# Shaping a nanobody against a GST C-terminal domain-containing protein

The target is a GST C-terminal domain-containing protein from Ktedonobacterales: MDFEQGYRLTRQAWIDGVKAFHPTPKEAYILPWEKMSSWEQEAVKALYQHVRNIILPGLKEDIRISPEHGGYLVCSIWNVLMFQLLRDPKPSYVKHFNELDEWQQKTDIKMFEAIEATVLQEISLQR

The starting binder is a nanobody, numbered sequentially rather than by an antibody scheme: QVQLQESGGGLVQPGGSLRLSCAASGTLSDISALGWYRQAPGKERELVASIITEELTKYAESVEGRFTISRDNVKNTLYLQMNSLKPEDTAMYYCRDLYYKSWGQGTQVTVSS

Computed backbone of the complex, before any changes:
Amino acid sequence: MDFEQGYRLTRQAWIDGVKAFHPTPKEAYILPWEKMSSWEQEAVKALYQHVRNIILPGLKEDIRISPEHGGYLVCSIWNVLMFQLLRDPKPSYVKHFNELDEWQQKTDIKMFEAIEATVLQEISLQR
Amino acid sequence: QVQLQESGGGLVQPGGSLRLSCAASGTLSDISALGWYRQAPGKERELVASIITEELTKYAESVEGRFTISRDNVKNTLYLQMNSLKPEDTAMYYCRDLYYKSWGQGTQVTVSS
Repeated sequence: MDFEQGYRLTRQAWIDGVKAFHPTPKEAYILPWEKMSSWEQEAVKALYQHVRNIILPGLKEDIRISPEHGGYLVCSIWNVLMFQLLRDPKPSYVKHFNELDEWQQKTDIKMFEAIEATVLQEISLQR
Repeated sequence: QVQLQESGGGLVQPGGSLRLSCAASGTLSDISALGWYRQAPGKERELVASIITEELTKYAESVEGRFTISRDNVKNTLYLQMNSLKPEDTAMYYCRDLYYKSWGQGTQVTVSS
């Protein structure tokens, strides 16, 4: 599995979600992968790896978590990563899922669905 | 939920080409993992090709270089272009969203002289 394509799909899902759901998206919110800072790229890579590792065993057994819970999972892992990568993250970087604006909740769900699609593709090719 | 209908199969000589189509009855997510499977008589179904995006396509070794999977999200349709067909490609072909377990009736591809 080429994880680079998974990282990029996850970032594209964020970009697509912001464009679709945010009422006034800023250009800085939707920077392409190559223009992101190194710590932000590192955060997306780690997010992908953690979510993949968590859902892979269940998907092999045909067990899927709901999209809403997937958004909750993405948000929760992101919050852990903010504390790992930033010494004292701003409160706005570490909000709980149900405290997020609706556009961000929907965008986190899109990121989960992107990661899940790559895991489904990975599993299907092994058989 | 989403129903998928295969078409485009038929009888073709070795070396020939066919294009299979898969029309969805509902809206497919633009990031769904979609795929074509095939089942030859007496064999299990096998994944032939899968697609998430045009940059994320995967193929079984037996068809790589000969088959091309693509999707048109506006028409809500999945395609399989099959070139350089061999007798070993003879099978019933099915499309599906890799998440869902239900199967359609399929479309028969027969490659023989």

None of these binders has been made or tested, and all structures and binding effects are predictions.

## CDR2 and the neighbouring loops

Carrying Thr57Glu and Tyr99Asp, the binder is predicted to interact with the target far more weakly than its parent, the starting design. In the parent, Thr57 in CDR2 only grazes target Gln121, while Tyr99 in CDR3 lies against target Arg64 and hydrogen-bonds to it. Aspartate might seem a natural partner for arginine, but it gives up the broad aromatic ring. The variant cannot be placed reliably on the target, so the cause stays open, and neither replacement is kept.

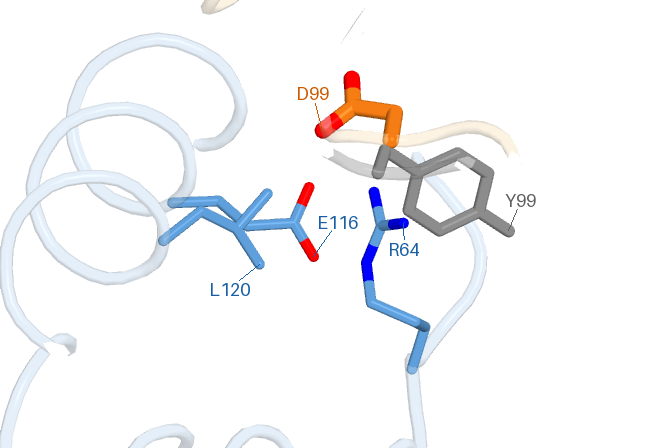
Tyr99Asp, with the old side chain in gray, the new one in orange, and target Arg64, Glu116 and Leu120 in blue. Only one of the repeated predictions is pictured each time, with dashes for its possible hydrogen bonds; some don't hold up in repeat predictions, and the text doesn't count them.

By the model's reckoning, the Ile51Thr variant is a stronger binder than the parent. This CDR2 residue hardly meets target Gln121, either as isoleucine or as the smaller, more polar threonine. Elsewhere, binder Glu55 comes to rest on target Gln5, and framework Leu47 loses touch with target Leu125. A small adjustment of the loop may be responsible, though the contacts offer no clear explanation. This variant becomes the parent.

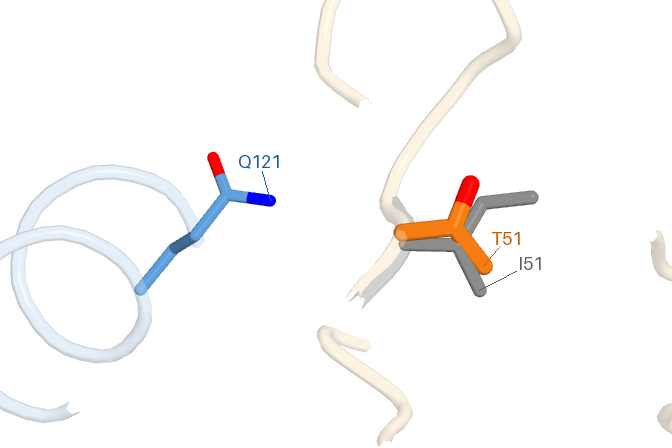
Ile51Thr beside target Gln121.

Following Ile31Val and Leu56Thr, the binder is expected to hold the target more weakly. Val31 in CDR1 preserves the contacts with target Glu113 and Ala114. Thr56 in CDR2 still meets target Gln5 and keeps the backbone hydrogen bond to Gln121, but it no longer reaches Leu9. Losing that hydrophobic contact is a plausible cost, and new hydrogen bonds from binder Lys58 and the Glu55 backbone to target Gln5 do not rescue the pair. The parent stays.

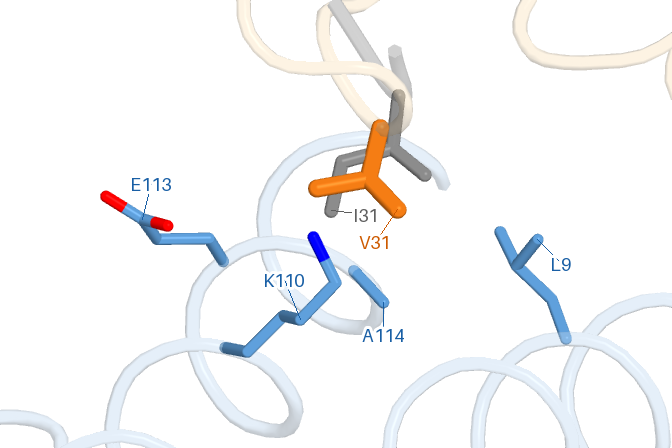
Ile31Val among target Leu9, Lys110, Glu113 and Ala114.

The predicted outcome of Thr57Ile is a large loss of binding. Thr57 makes only glancing contact with target Gln121, yet exchanging its hydroxyl for more hydrocarbon leaves no dependable model of the complex. Threonine, which is retained, may matter more to the shape of CDR2 than to any direct contact.

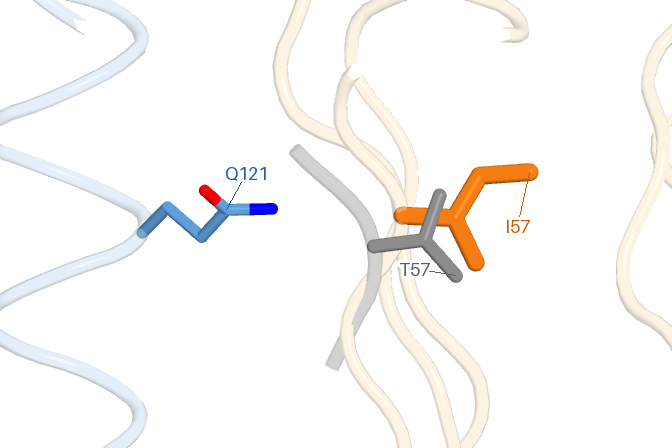
Thr57Ile near target Gln121.

## Along the target's helices

With Ala33Tyr and Lys101Asn, the binder forms a much weaker modelled interaction than the parent does. Ala33 in CDR1 sits against target Ala117, where a tyrosine ring may not fit. Lys101 in CDR3 forms a salt bridge with Asp62 in a target loop, which neutral asparagine cannot reproduce. Either could explain why the variant finds no convincing position on the target, and both are dropped.

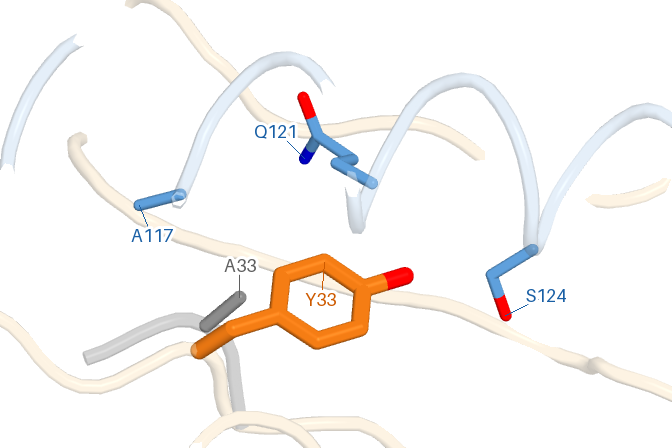
Ala33Tyr with target Ala117, Gln121 and Ser124.

The model rates the Leu56Ser variant a far weaker binder than the parent. The backbone hydrogen bond to target Gln121 survives, but serine loses leucine's packing against target Gln5 and Leu9. Binder Glu55 also leaves Gln5, while binder Lys58 gains a hydrogen bond to it. Because this replacement comes alone, it suggests that the nonpolar side chain at 56 contributes something the backbone bond cannot supply. Leucine stays.

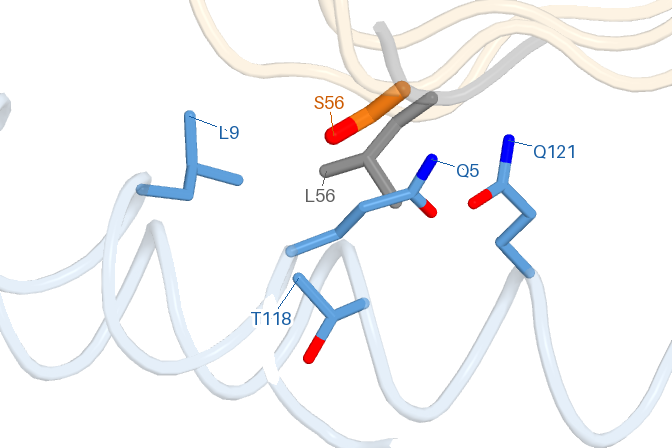
Leu56Ser among target Gln5, Leu9, Thr118 and Gln121.

After Glu55Pro and Leu98Val, the binder is predicted to bind much more weakly. The local contacts look familiar: Pro55 still rests on target Gln5, and Val98 in CDR3 still meets target Leu120. Farther off, binder Ala33 loses target Ala117 as binder Leu47 regains Leu125. Proline restricts the backbone and valine has a shorter reach than leucine, so either might change how the binder sits. The pair is discarded.

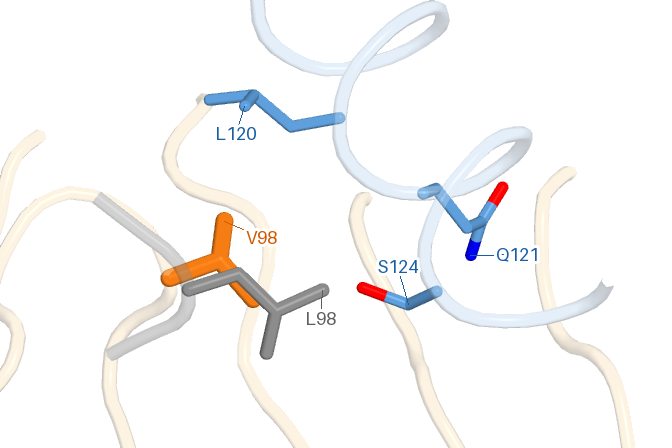
Leu98Val with target Leu120, Gln121 and Ser124.

The computed result of Ser50Pro is a steep loss of binding. Ser50 in CDR2 hydrogen-bonds to target Gln121, whereas proline has neither a hydroxyl nor a backbone NH to offer. No trustworthy bound arrangement emerges, which could reflect the missing bond, a distorted strand or both. Serine is retained.

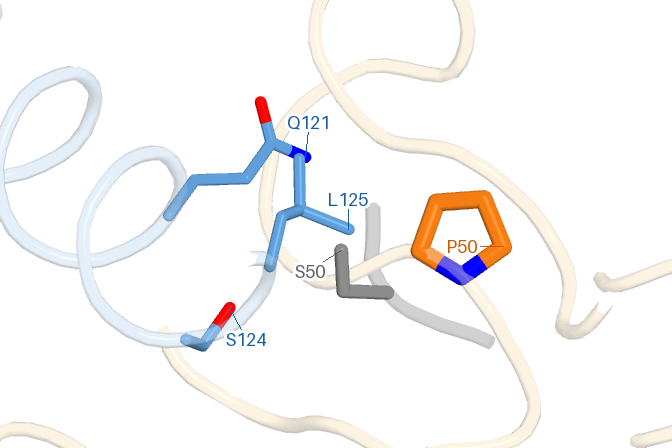
Ser50Pro, laid onto the parent's pose, with target Gln121, Ser124 and Leu125.

Carrying Ile31Thr and Leu56Phe, the binder has a far weaker predicted interaction than the parent. Thr31 keeps target Ala114 but loses Glu113. Phe56 lies against target Gln5, Thr118 and Gln121, giving up both Leu9 and the backbone hydrogen bond to Gln121. Added packing by binder Leu47 and Ser50 does not compensate. The ring may fit this spot less well than leucine, but the two effects cannot be separated, and neither replacement is kept.

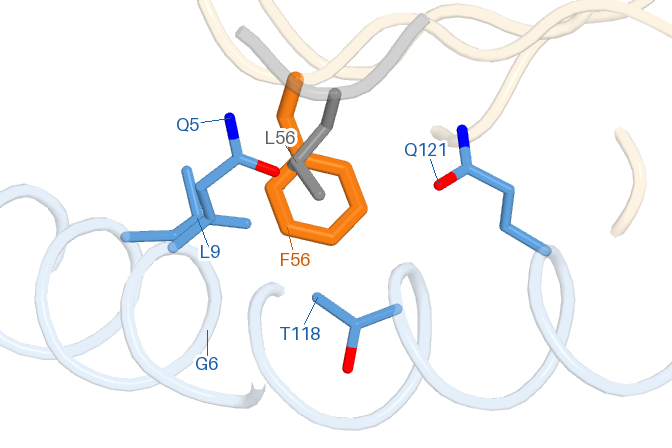
Leu56Phe among target Gln5, Leu9, Thr118 and Gln121.

By the model's estimate, the variant with Thr53Glu and Thr57Glu is a much weaker binder than the parent. Both CDR2 positions remain peripheral: residue 53 skims target Leu9 and now Lys110, and residue 57 skims Gln121. The main losses are in CDR1, where Ile31 leaves target Glu113 and Ala114, and Ala33 leaves Ala117. Binder Leu47 picks up target Leu125, and binder Tyr99 hydrogen-bonds to the Ala117 backbone. The added negative charges may shift the whole binder, and the parent is unchanged.

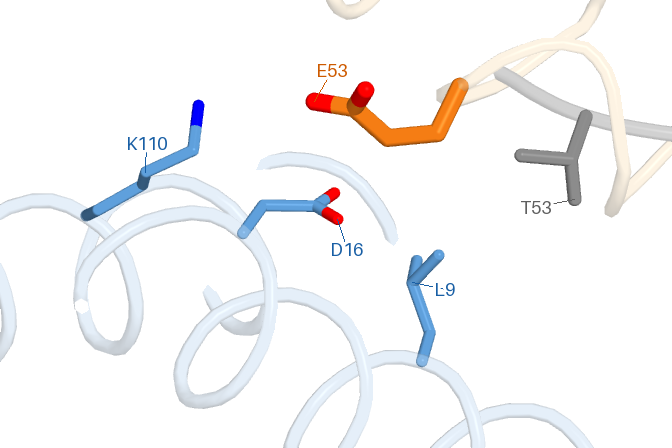
Thr53Glu, with the parent laid onto the new pose, near target Leu9, Asp16 and Lys110.

Following Ile52Thr and Leu56Phe, binding is expected to be far weaker. In the parent, Ile52 in CDR2 covers target Ala117, Thr118 and Gln121, while Leu56 connects Gln121 with the helix bearing Gln5 and Leu9. Threonine offers less nonpolar surface and phenylalanine needs more room, so the pair may spoil a close fit. The variant's placement is too uncertain to check this, and it is set aside.

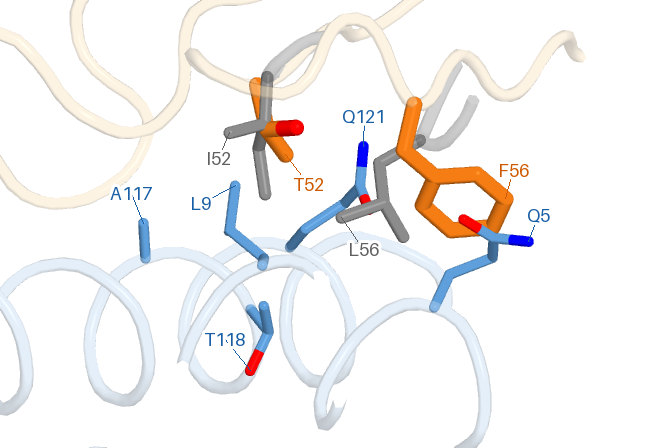
Leu56Phe and Ile52Thr, laid onto the parent's pose, with target Gln5, Leu9, Ala117, Thr118 and Gln121.

The modelled outcome of Thr57Asn with Lys58Met is a large drop in binding. Lys58 in CDR2 lies against target Leu125, a contact that methionine could in principle maintain without the charge. Asparagine, meanwhile, displaces the threonine at the fringe of target Gln121, a position already seen to be sensitive. With no reliable complex to inspect, the blame cannot be assigned, and both are dropped.

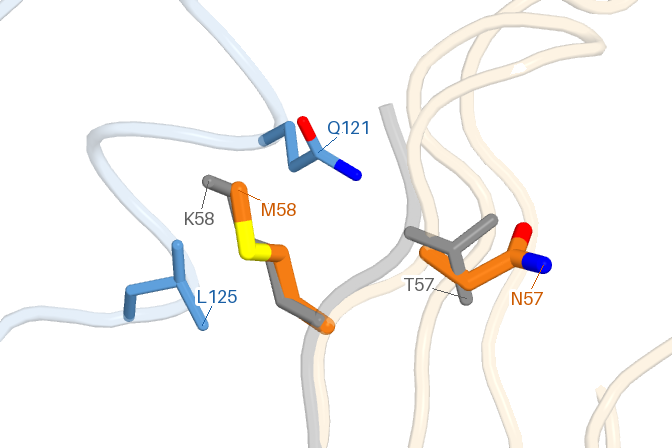
Lys58Met and Thr57Asn, laid onto the parent's pose, beside target Gln121 and Leu125.

## The surfaces around target Leu9, Arg64 and Gln121

With Ile31Gln and Tyr99Leu, the binder forms a stronger predicted interaction than the parent. Residue 31 moves from target Glu113 and Ala114 to Leu9 and Ala13 on the other helix. In the parent, Tyr99 touches target Arg64, Glu116, Ala117 and Leu120, with hydrogen bonds to Arg64 and the Glu113 backbone. Leu99 keeps only the packing against Arg64 and Leu120. Leucine suits that nonpolar surface, but the reduced contact does not readily explain a gain. Both replacements pass into the new parent.

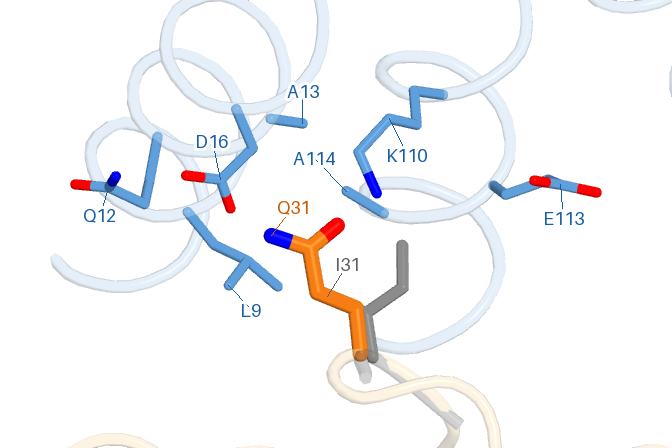
Ile31Gln among target Leu9, Ala13, Glu113 and Ala114.

The model judges the variant with Lys58His and Leu98Asn a far weaker binder than this parent. Lys58 stretches along target Gln121 and Leu125, and Leu98 rests on target Leu120 and Ser124. Histidine lacks lysine's long, flexible chain, and asparagine brings a polar amide to a partly hydrophobic patch. Poorer packing is a reasonable guess, although the variant has no well-defined bound position. The parent stands.

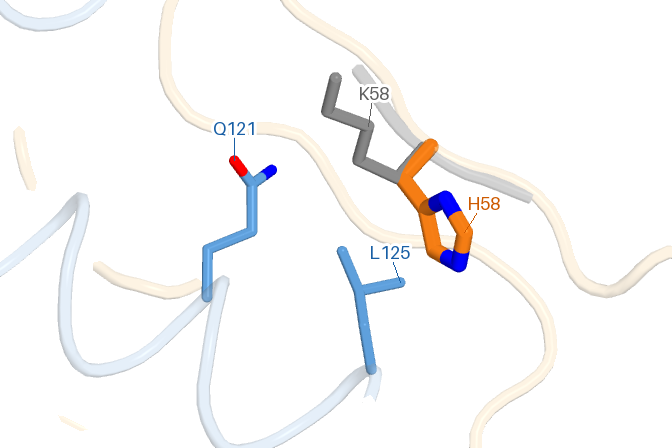
Lys58His, laid onto the parent's pose, beside target Gln121 and Leu125.

After Ser50Asp and Lys58Leu, the binder is computed to bind much more weakly. Aspartate puts a charge where serine's small hydroxyl bonds to target Gln121, and burying a charge is usually costly. Leucine substitutes a shorter, branched chain for the lysine lying along target Gln121 and Leu125. The model cannot settle on a complex, so these remain possible causes, and neither replacement goes forward.

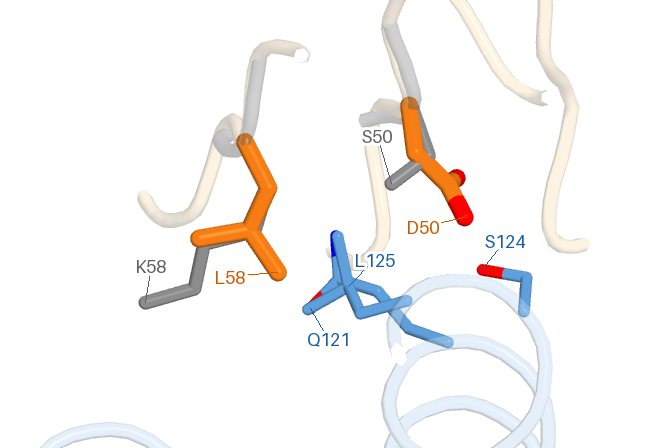
Lys58Leu and Ser50Asp, laid onto the parent's pose, with target Gln121, Ser124 and Leu125.

The expected outcome of Glu55Gly and Leu56Phe is a heavy loss of binding. Gly55 all but loses target Gln5. Phe56 keeps target Gln5 and Leu9 and adds Arg8, but the backbone hydrogen bond to Gln121 disappears. In CDR1, Gln31 swings from target Leu9 and Ala13 to Lys110, which also gains a salt bridge with binder Asp30. The pair is rejected. Every variant containing Phe56 has fared badly, which casts suspicion on the ring, although it never appears alone.

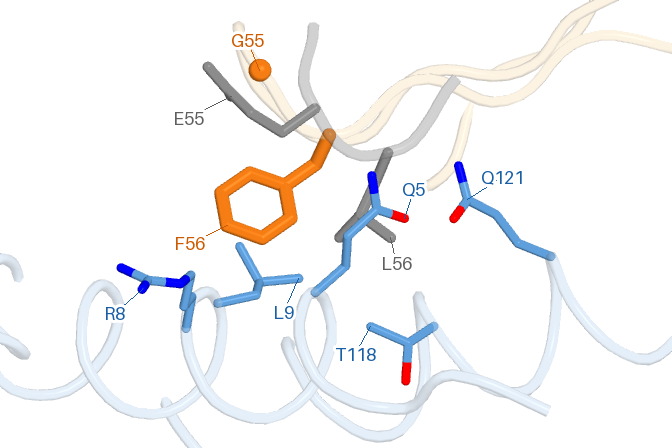
Leu56Phe and Glu55Gly with target Gln5, Arg8, Leu9 and Gln121.

Carrying Gln31Ile, the binder forms a predicted interaction that roughly matches the parent's. The restored isoleucine leaves target Leu9 and Ala13 and returns to Glu113 and Ala114, so the two arrangements seem about equally useful. This suggests that the earlier gain from Ile31Gln with Tyr99Leu owes more to position 99. The parent keeps Gln31.

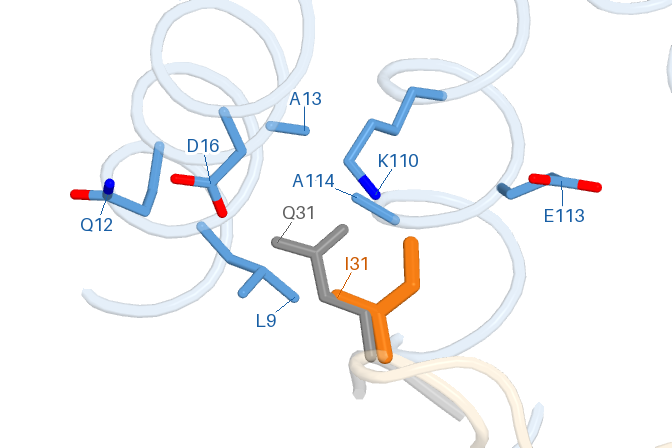
Gln31Ile among target Leu9, Ala13, Glu113 and Ala114.

By the model's reckoning, the variant with Gln31Leu and Leu99Arg is a stronger binder than the parent. Leu31 gives up target Ala13 but spans both helices, touching Leu9 on one and Lys110, Glu113 and Ala114 on the other. Arg99 preserves the packing against target Arg64 and Leu120, presumably helped by its long aliphatic stem, although it brings a positive charge close to that of Arg64. The wider reach of Leu31 is an appealing explanation, but neither replacement is tested alone. Both are kept.

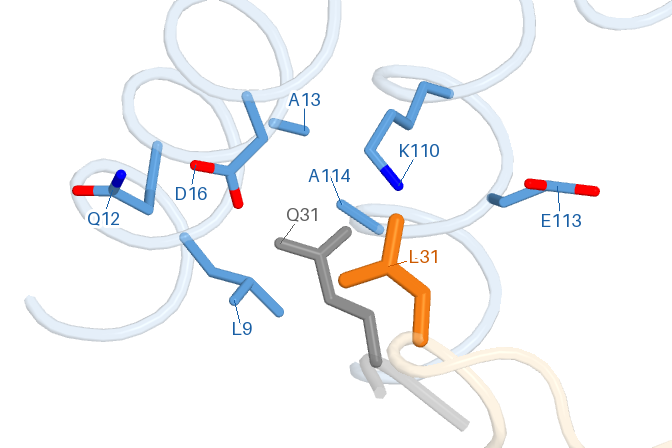
Gln31Leu among target Leu9, Ala13, Lys110, Glu113 and Ala114.

## The interface as a whole

This last variant is the best design overall. It differs from the start by Ile31Leu, Ile51Thr and Tyr99Arg, its interface is modelled with confidence, and its predicted binding is far stronger than the starting design's.

Its sequence is: QVQLQESGGGLVQPGGSLRLSCAASGTLSDLSALGWYRQAPGKERELVASTITEELTKYAESVEGRFTISRDNVKNTLYLQMNSLKPEDTAMYYCRDLRYKSWGQGTQVTVSS

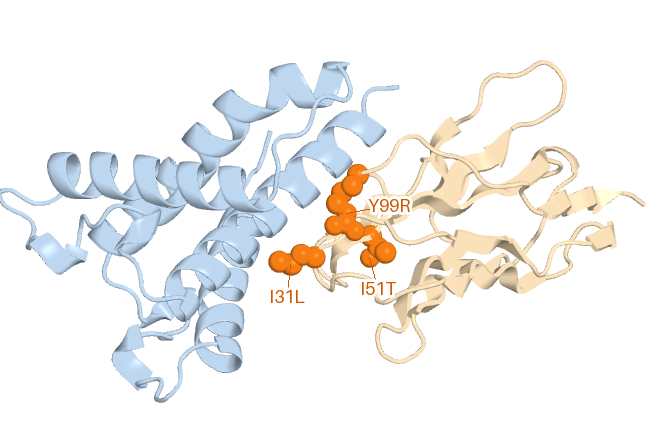
The final complex, with the target in pale blue, the binder in pale orange and the side chains that differ from the start as orange spheres.

The predictions favor a binder that keeps CDR2 fitted closely around target Gln121. That means a small hydrogen-bonding serine at 50, a hydrophobic isoleucine at 52 over target Ala117 and Thr118, and a leucine at 56 that reaches target Gln5 and Leu9 while its backbone bonds to Gln121. Threonine is preferred to isoleucine at both 51 and 57, even though these positions scarcely touch the target.

Around that core, the favored design has a small Ala33 against target Ala117, Leu47 and the long chain of Lys58 against target Leu125, Leu98 against target Leu120, and Lys101 beside target Asp62. Support for these residues, as for Ile52, is less direct, since they are changed only in pairs or, for Leu47, not at all. Positions 31 and 99 allow more variety. The best predicted combination is a leucine at 31 that spans the two helices and an arginine at 99 that lies along target Arg64 and Leu120.

The predictions argue most directly against proline at 50, serine at 56 and isoleucine at 57. Paired replacements also caution against aromatic rings at 33 or 56, extra acidic residues in CDR2, proline or glycine at 55, and shorter or more polar side chains at 52 and 98.